The target is a bacterial plasmid stabilization protein.

Target sequence: MRLVITEKAEKDLAGLDRRTSQRIRDAFDVMITNVNMVDLKKLKGTRDRWRLRVGDYRVLLQIVGDEATVYALRVKHRKEAYK

Starting nanobody, numbered sequentially along the chain: EVQLQESGGGLVQAGGSLRLSCAASGSLLSDYPVGWYRQAPGKQREVVAVITEDGDRYYVDSVKGRFTISRDNAKNTVYLQMNSLKPEDTAVYYCNVLGQSYRVQGEWGKGTLVTVSS

The two are predicted to dock like this:
């Protein structure tokens, strides 16, 4: 399983404090190695979108193929992600 | 090279508790994520718990709420507290340091046997 962090997701992460950004990046590494150890939910009504929960943050993911490549699309605080 | 030694295994009745230890020499465990793994007879070794350098903790669903991974940097040791043990937890338990992308980096030790009787 490969992870690609998009430009938008990188900008989202850069806007967070360093500790929070690193915690989210660690969660990505755990997900890639051990997907059943993270809080991952498929988004209903979408073809290939998933949500990863990390503390107060939500990461929008796209999973392509048979989980061969995962794109991190956005990183948002839970208050902003509910819209 | 990081040298790891597992200890603390034994025979325990179902519902009981054990604390496993993962002691290191040659390097500081605080510099690495550390994982606990287990291997039951006839099965592949599987991850049980991971602790990050920053102290975040991850568990597989089958042990969540029963097992706690922790770190004591002064003793250069990582622990696995196992409560509410079940016969299904019977396995040889191993620890290892994790590297890039949380993949196992070190050599496997002998492990420590945990046997849970009914």

Every structure and binding effect described here is a computer prediction, not a measurement.

Problem: What happens when the starting binder takes the swaps D54E in CDR2 and Q100R in CDR3?

Solution: The modelled interaction gets stronger, and this candidate becomes the reference against which the next is judged. The starting nanobody has no reliable placement on the target, whereas now its E54 forms a salt bridge with target R19. Glutamate's extra reach may help, though R100, which makes no stable contact here, could also contribute.

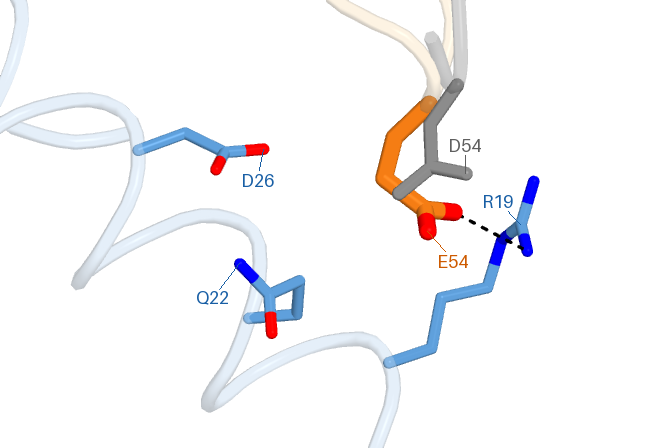
D54E near target R19, Q22 and D26, with the old side chain gray, the new one orange and target residues blue. Each close-up shows one of several predicted models, with close polar atoms joined by dashes; the text goes by what most predictions agree on, which may be fewer bonds.

Problem: How does the binder respond to D56P and Y58V, both in CDR2?

Solution: The modelled interaction becomes much weaker, with no dependable pose, so the reference stays. Binder D56 pairs with target R23, and Y58 lies against target A27, V30, M37 and V38. Proline removes the charge and valine covers far less surface; either could be responsible.

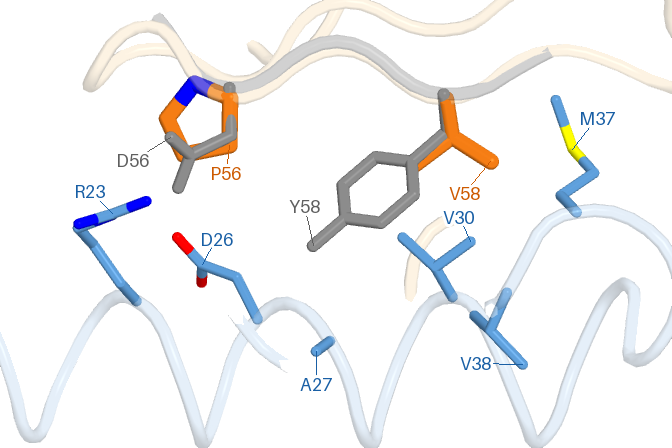
D56P and Y58V, overlaid on the earlier pose, near target R23, V30, M37 and V38.

Problem: What follows from T52Y in CDR2 together with S101N in CDR3?

Solution: A far weaker modelled interaction, without a trustworthy pose, rules this candidate out. In the reference, binder T52 rests against target D26 and S101 makes a backbone hydrogen bond to target T33. Tyrosine may be too bulky beside D26, but its effect cannot be separated from the asparagine's.

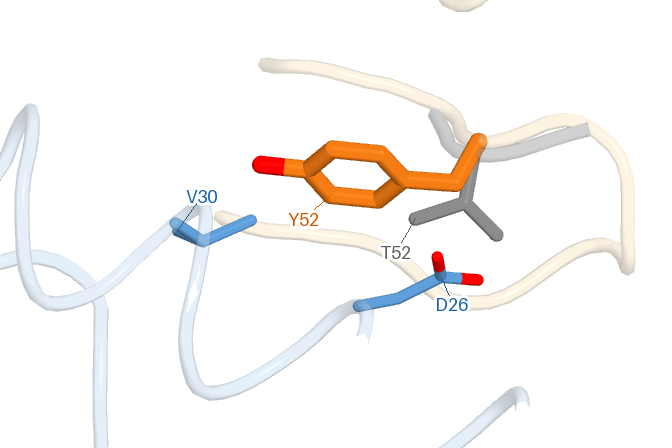
T52Y, overlaid on the earlier pose, near target D26 and V30.

Problem: What do V50L in CDR2 and Q105L in CDR3 do?

Solution: They strengthen the modelled interaction, and both carry forward. Binder residue 50 touches target M37 as either valine or leucine, while residue 105 has no lasting contact in either form. Elsewhere, binder Y102 gains target T33, as V47 loses target N34 and Y58 loses target A27. These shifts give no clear explanation.

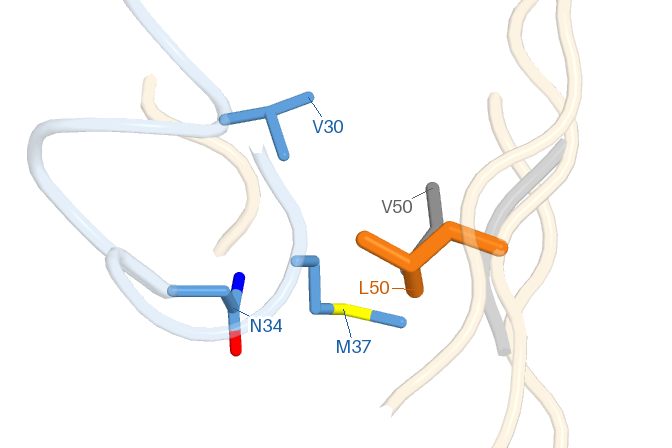
V50L near target V30, N34 and M37.

Problem: How does a candidate with E54W, Y58L and Y59F, all in CDR2, fare?

Solution: Its modelled interaction is much weaker and its placement uncertain, so it is dropped. In the reference, binder E54 now only grazes target R19, Q22 and D26, and Y59 brushes target N36 and M37. Y58 sits firmly on target V30, M37 and V38, which makes losing its ring a plausible cause, though not an isolated one.

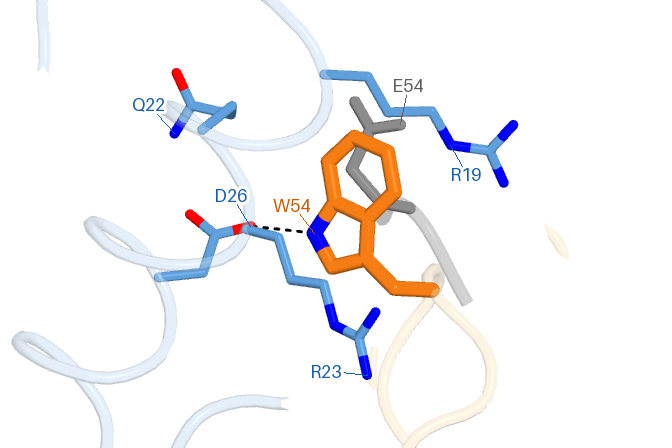
E54W near target R19, Q22, R23 and D26.

Problem: What about E54I and D56Q in CDR2, with Y102D in CDR3?

Solution: The modelled interaction weakens sharply, no convincing pose remains, and the reference holds. The CDR2 swaps remove acids near the target's arginines, including D56, the partner of target R23. Binder Y102, which lies on target D29, V30 and T33, becomes an acid that D29 could repel. Any of these might matter.

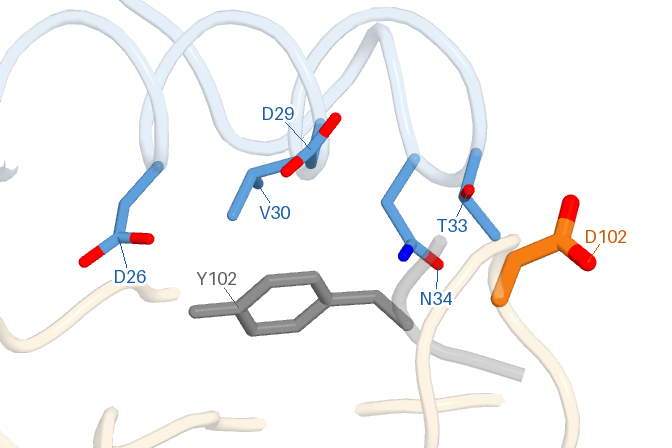
Y102D, overlaid on the earlier pose, near target D26, D29, V30 and T33.

Problem: What is the effect of E53G and R57T in CDR2?

Solution: The modelled interaction grows stronger, giving a new reference. Neither position holds a steady target contact before or after, so the effect is probably indirect. Binder E54 gains contact with target R23, D56 escapes the like charge of target D26, and Y102 leaves target T33. The loop may be settling into a better charge arrangement.

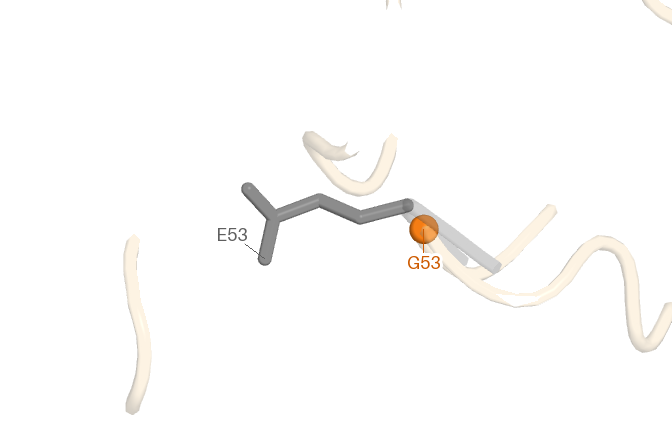
E53G, with no target residue close enough to be drawn.

Problem: What happens with Y102G alone in CDR3?

Solution: The modelled interaction is stronger, and the glycine is kept. Binder Y102 leans on target D29 and V30, whereas G102 only skims target D29, I32 and T33. Meanwhile, binder P33 gains target D26, and framework V47 gains target T33 and N34, although E54 loses target Q22 and D56 packs less against target R23. Removing the ring may let the binder seat differently, so a side chain that touches the target is not necessarily helping.

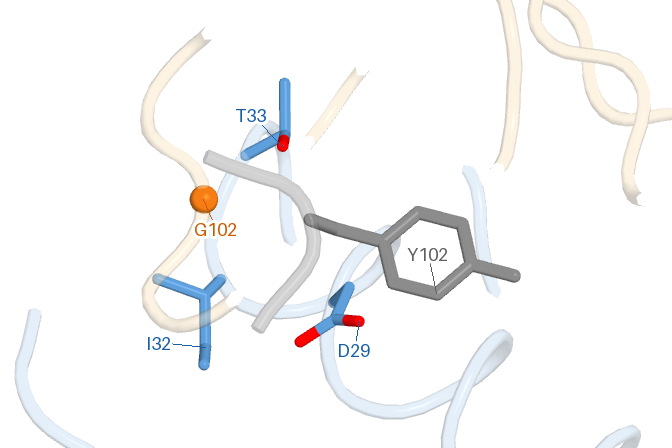
Y102G near target D29, I32 and T33, with the old binder overlaid on the new pose.

Problem: What does Y58M do on its own in CDR2?

Solution: It makes the modelled interaction far weaker and the pose unreliable, so tyrosine stays. Binder Y58 covers target V30, M37 and V38. Methionine is hydrophobic too, but valine, leucine and methionine have now all accompanied a lost pose, suggesting that this patch needs tyrosine's broad, rigid side chain.

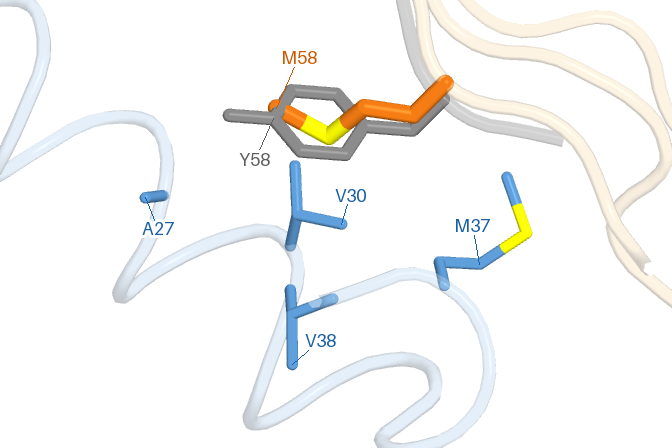
Y58M near target A27, V30, M37 and V38.

Problem: How does D56E in CDR2 compare with the reference?

Solution: The modelled interaction comes out weaker, and aspartate is retained. Binder E56 preserves the salt bridge to target R23 and even adds packing against it. The contacts therefore do not explain the loss; perhaps the shorter acid holds the pair with less strain.

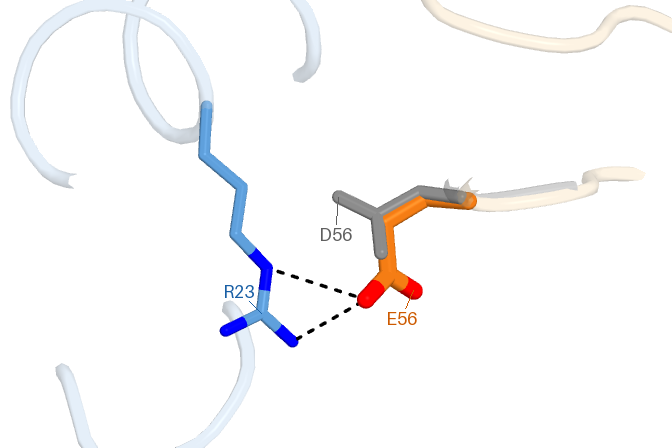
D56E near target R23.

Problem: What comes of L98I in CDR3?

Solution: A weaker modelled interaction leaves the reference in place. Binder L98 rests on target D29, whereas I98 merely brushes target T33, and binder P33 loses target D26. Isoleucine branches closer to the backbone, which may spoil the fit despite its equal size.

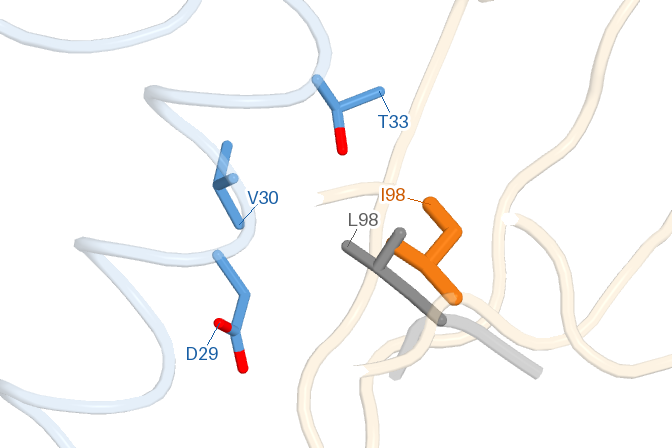
L98I near target D29, V30 and T33.

Problem: What if L98I is combined with L28S in CDR1 and S101F in CDR3?

Solution: The modelled interaction weakens, and the candidate is set aside. Binder residue 28 has no steady contact either way, and I98 again gives up target D29. Where S101 only grazes target D29 and I32, F101 makes a backbone hydrogen bond to D29. Binder L50 gains target T33, while E54 loses packing on target R19. L98I is a likely contributor, given its effect alone.

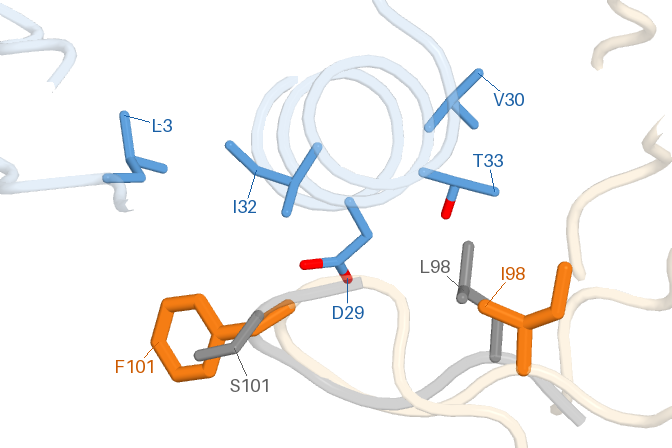
S101F and L98I near target L3, D29, I32 and T33.

Problem: How does S101F fare when paired with L50V in CDR2?

Solution: The modelled interaction is about unchanged, so the reference stands. Binder F101 reaches target L3 and makes the backbone hydrogen bond to target D29, and Y58 regains target A27. However, binder V50 keeps target V30 but loses M37, and L98 loses target D29. Gains and losses may cancel.

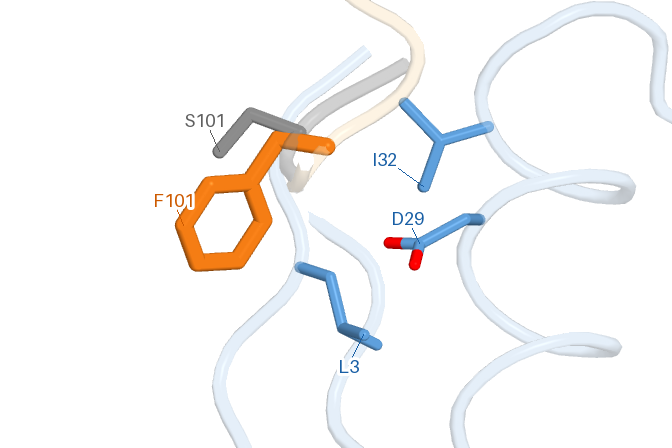
S101F near target L3, D29 and I32.

Problem: What does S101W do by itself in CDR3?

Solution: It leaves the modelled interaction much as it was and is not adopted. Unlike the lightly touching serine, binder W101 lies against target L3 and makes a backbone hydrogen bond to target D29. A large ring fits here, but these added contacts bring no clear predicted gain.

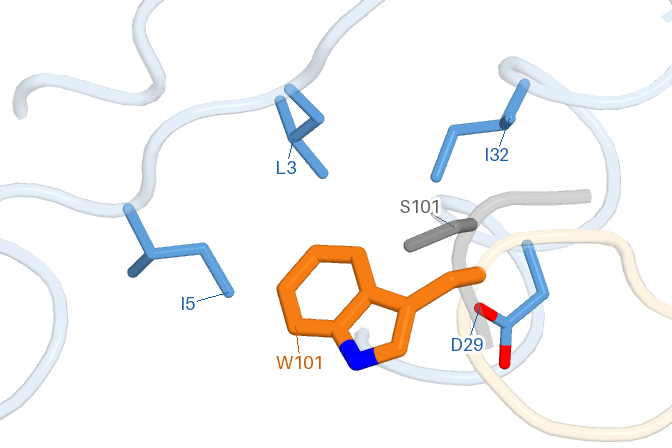
S101W near target L3, I5, D29 and I32.

Problem: What results from reversing a CDR2 charge with E54R?

Solution: The modelled interaction gets weaker, so glutamate remains. Binder E54 lies against target R19 and R23 and forms a salt bridge with R19. R54 still touches R23 but puts a positive charge beside R19, and binder P33 loses target D26. Trading attraction for repulsion probably explains the decline.

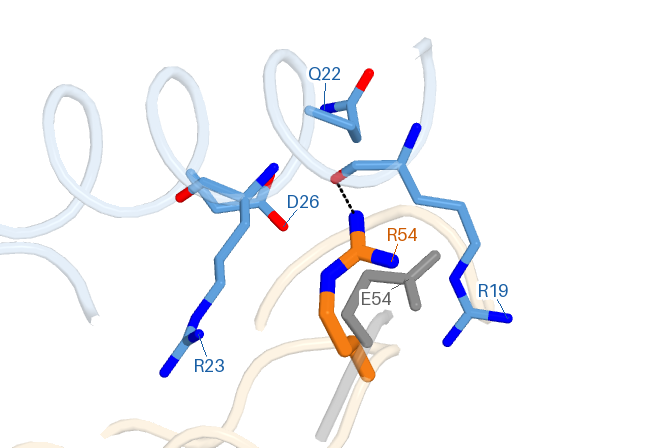
E54R near target R19, Q22, R23 and D26.

Problem: What happens when L50V and S101F are joined by V104L in CDR3?

Solution: The modelled interaction strengthens, and all three swaps are kept. Binder F101 now lies on target L3 and I5, with the backbone hydrogen bond to target D29, and R100 gains target R25. As before, V50 keeps target V30 but not M37, and L98 loses target D29. Since the other two swaps together change little, V104L makes the difference in this setting. Residue 104 has no steady target contact as valine or leucine, so it may act by shaping CDR3.

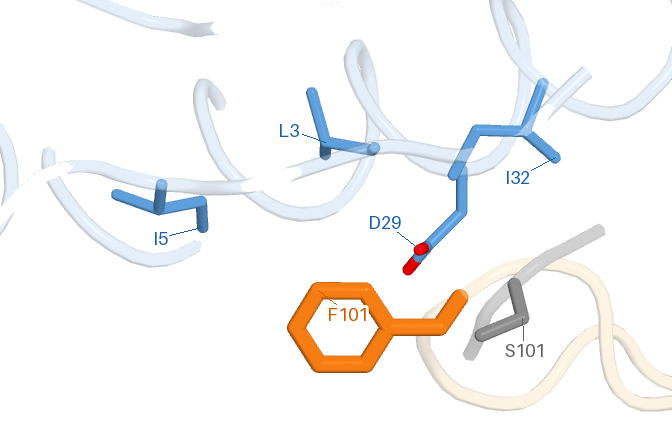
S101F near target L3, I5, D29 and I32.

This last candidate is the best overall, with a confidently predicted interface and a far stronger modelled interaction than the start. It carries E53G, D54E, R57T, Q100R, S101F, Y102G, V104L and Q105L, with position 50 back to valine.

Final sequence: EVQLQESGGGLVQAGGSLRLSCAASGSLLSDYPVGWYRQAPGKQREVVAVITGEGDTYYVDSVKGRFTISRDNAKNTVYLQMNSLKPEDTAVYYCNVLGRFGRLLGEWGKGTLVTVSS

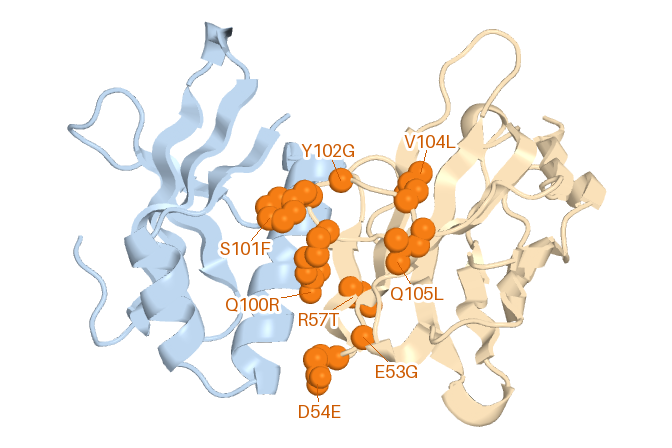
The final complex, with the target pale blue, the binder pale orange and side chains that differ from the start as orange spheres.

The predictions favor a binder that matches both the charges and the hydrophobic patches of this target. Target R19 and R23 suit acids, with glutamate at binder position 54 and aspartate at 56. In the final model, target D26 and D29 form salt bridges with binder R100, while binder P33 and T52 rest against D26. The patch of target V30, M37 and V38 favors tyrosine at binder position 58, supported by V47, V50 and V60. Target L3 and I5 accommodate phenylalanine at binder position 101, in a CDR3 that does best with glycine at 102 and leucine at 104.

The predictions argue against replacing binder Y58 with a nonaromatic residue, placing a positive charge at 54, lengthening the acid at 56 or using isoleucine at 98. Bulk at 52 and an acid at 102 are also suspect, though neither is tested alone.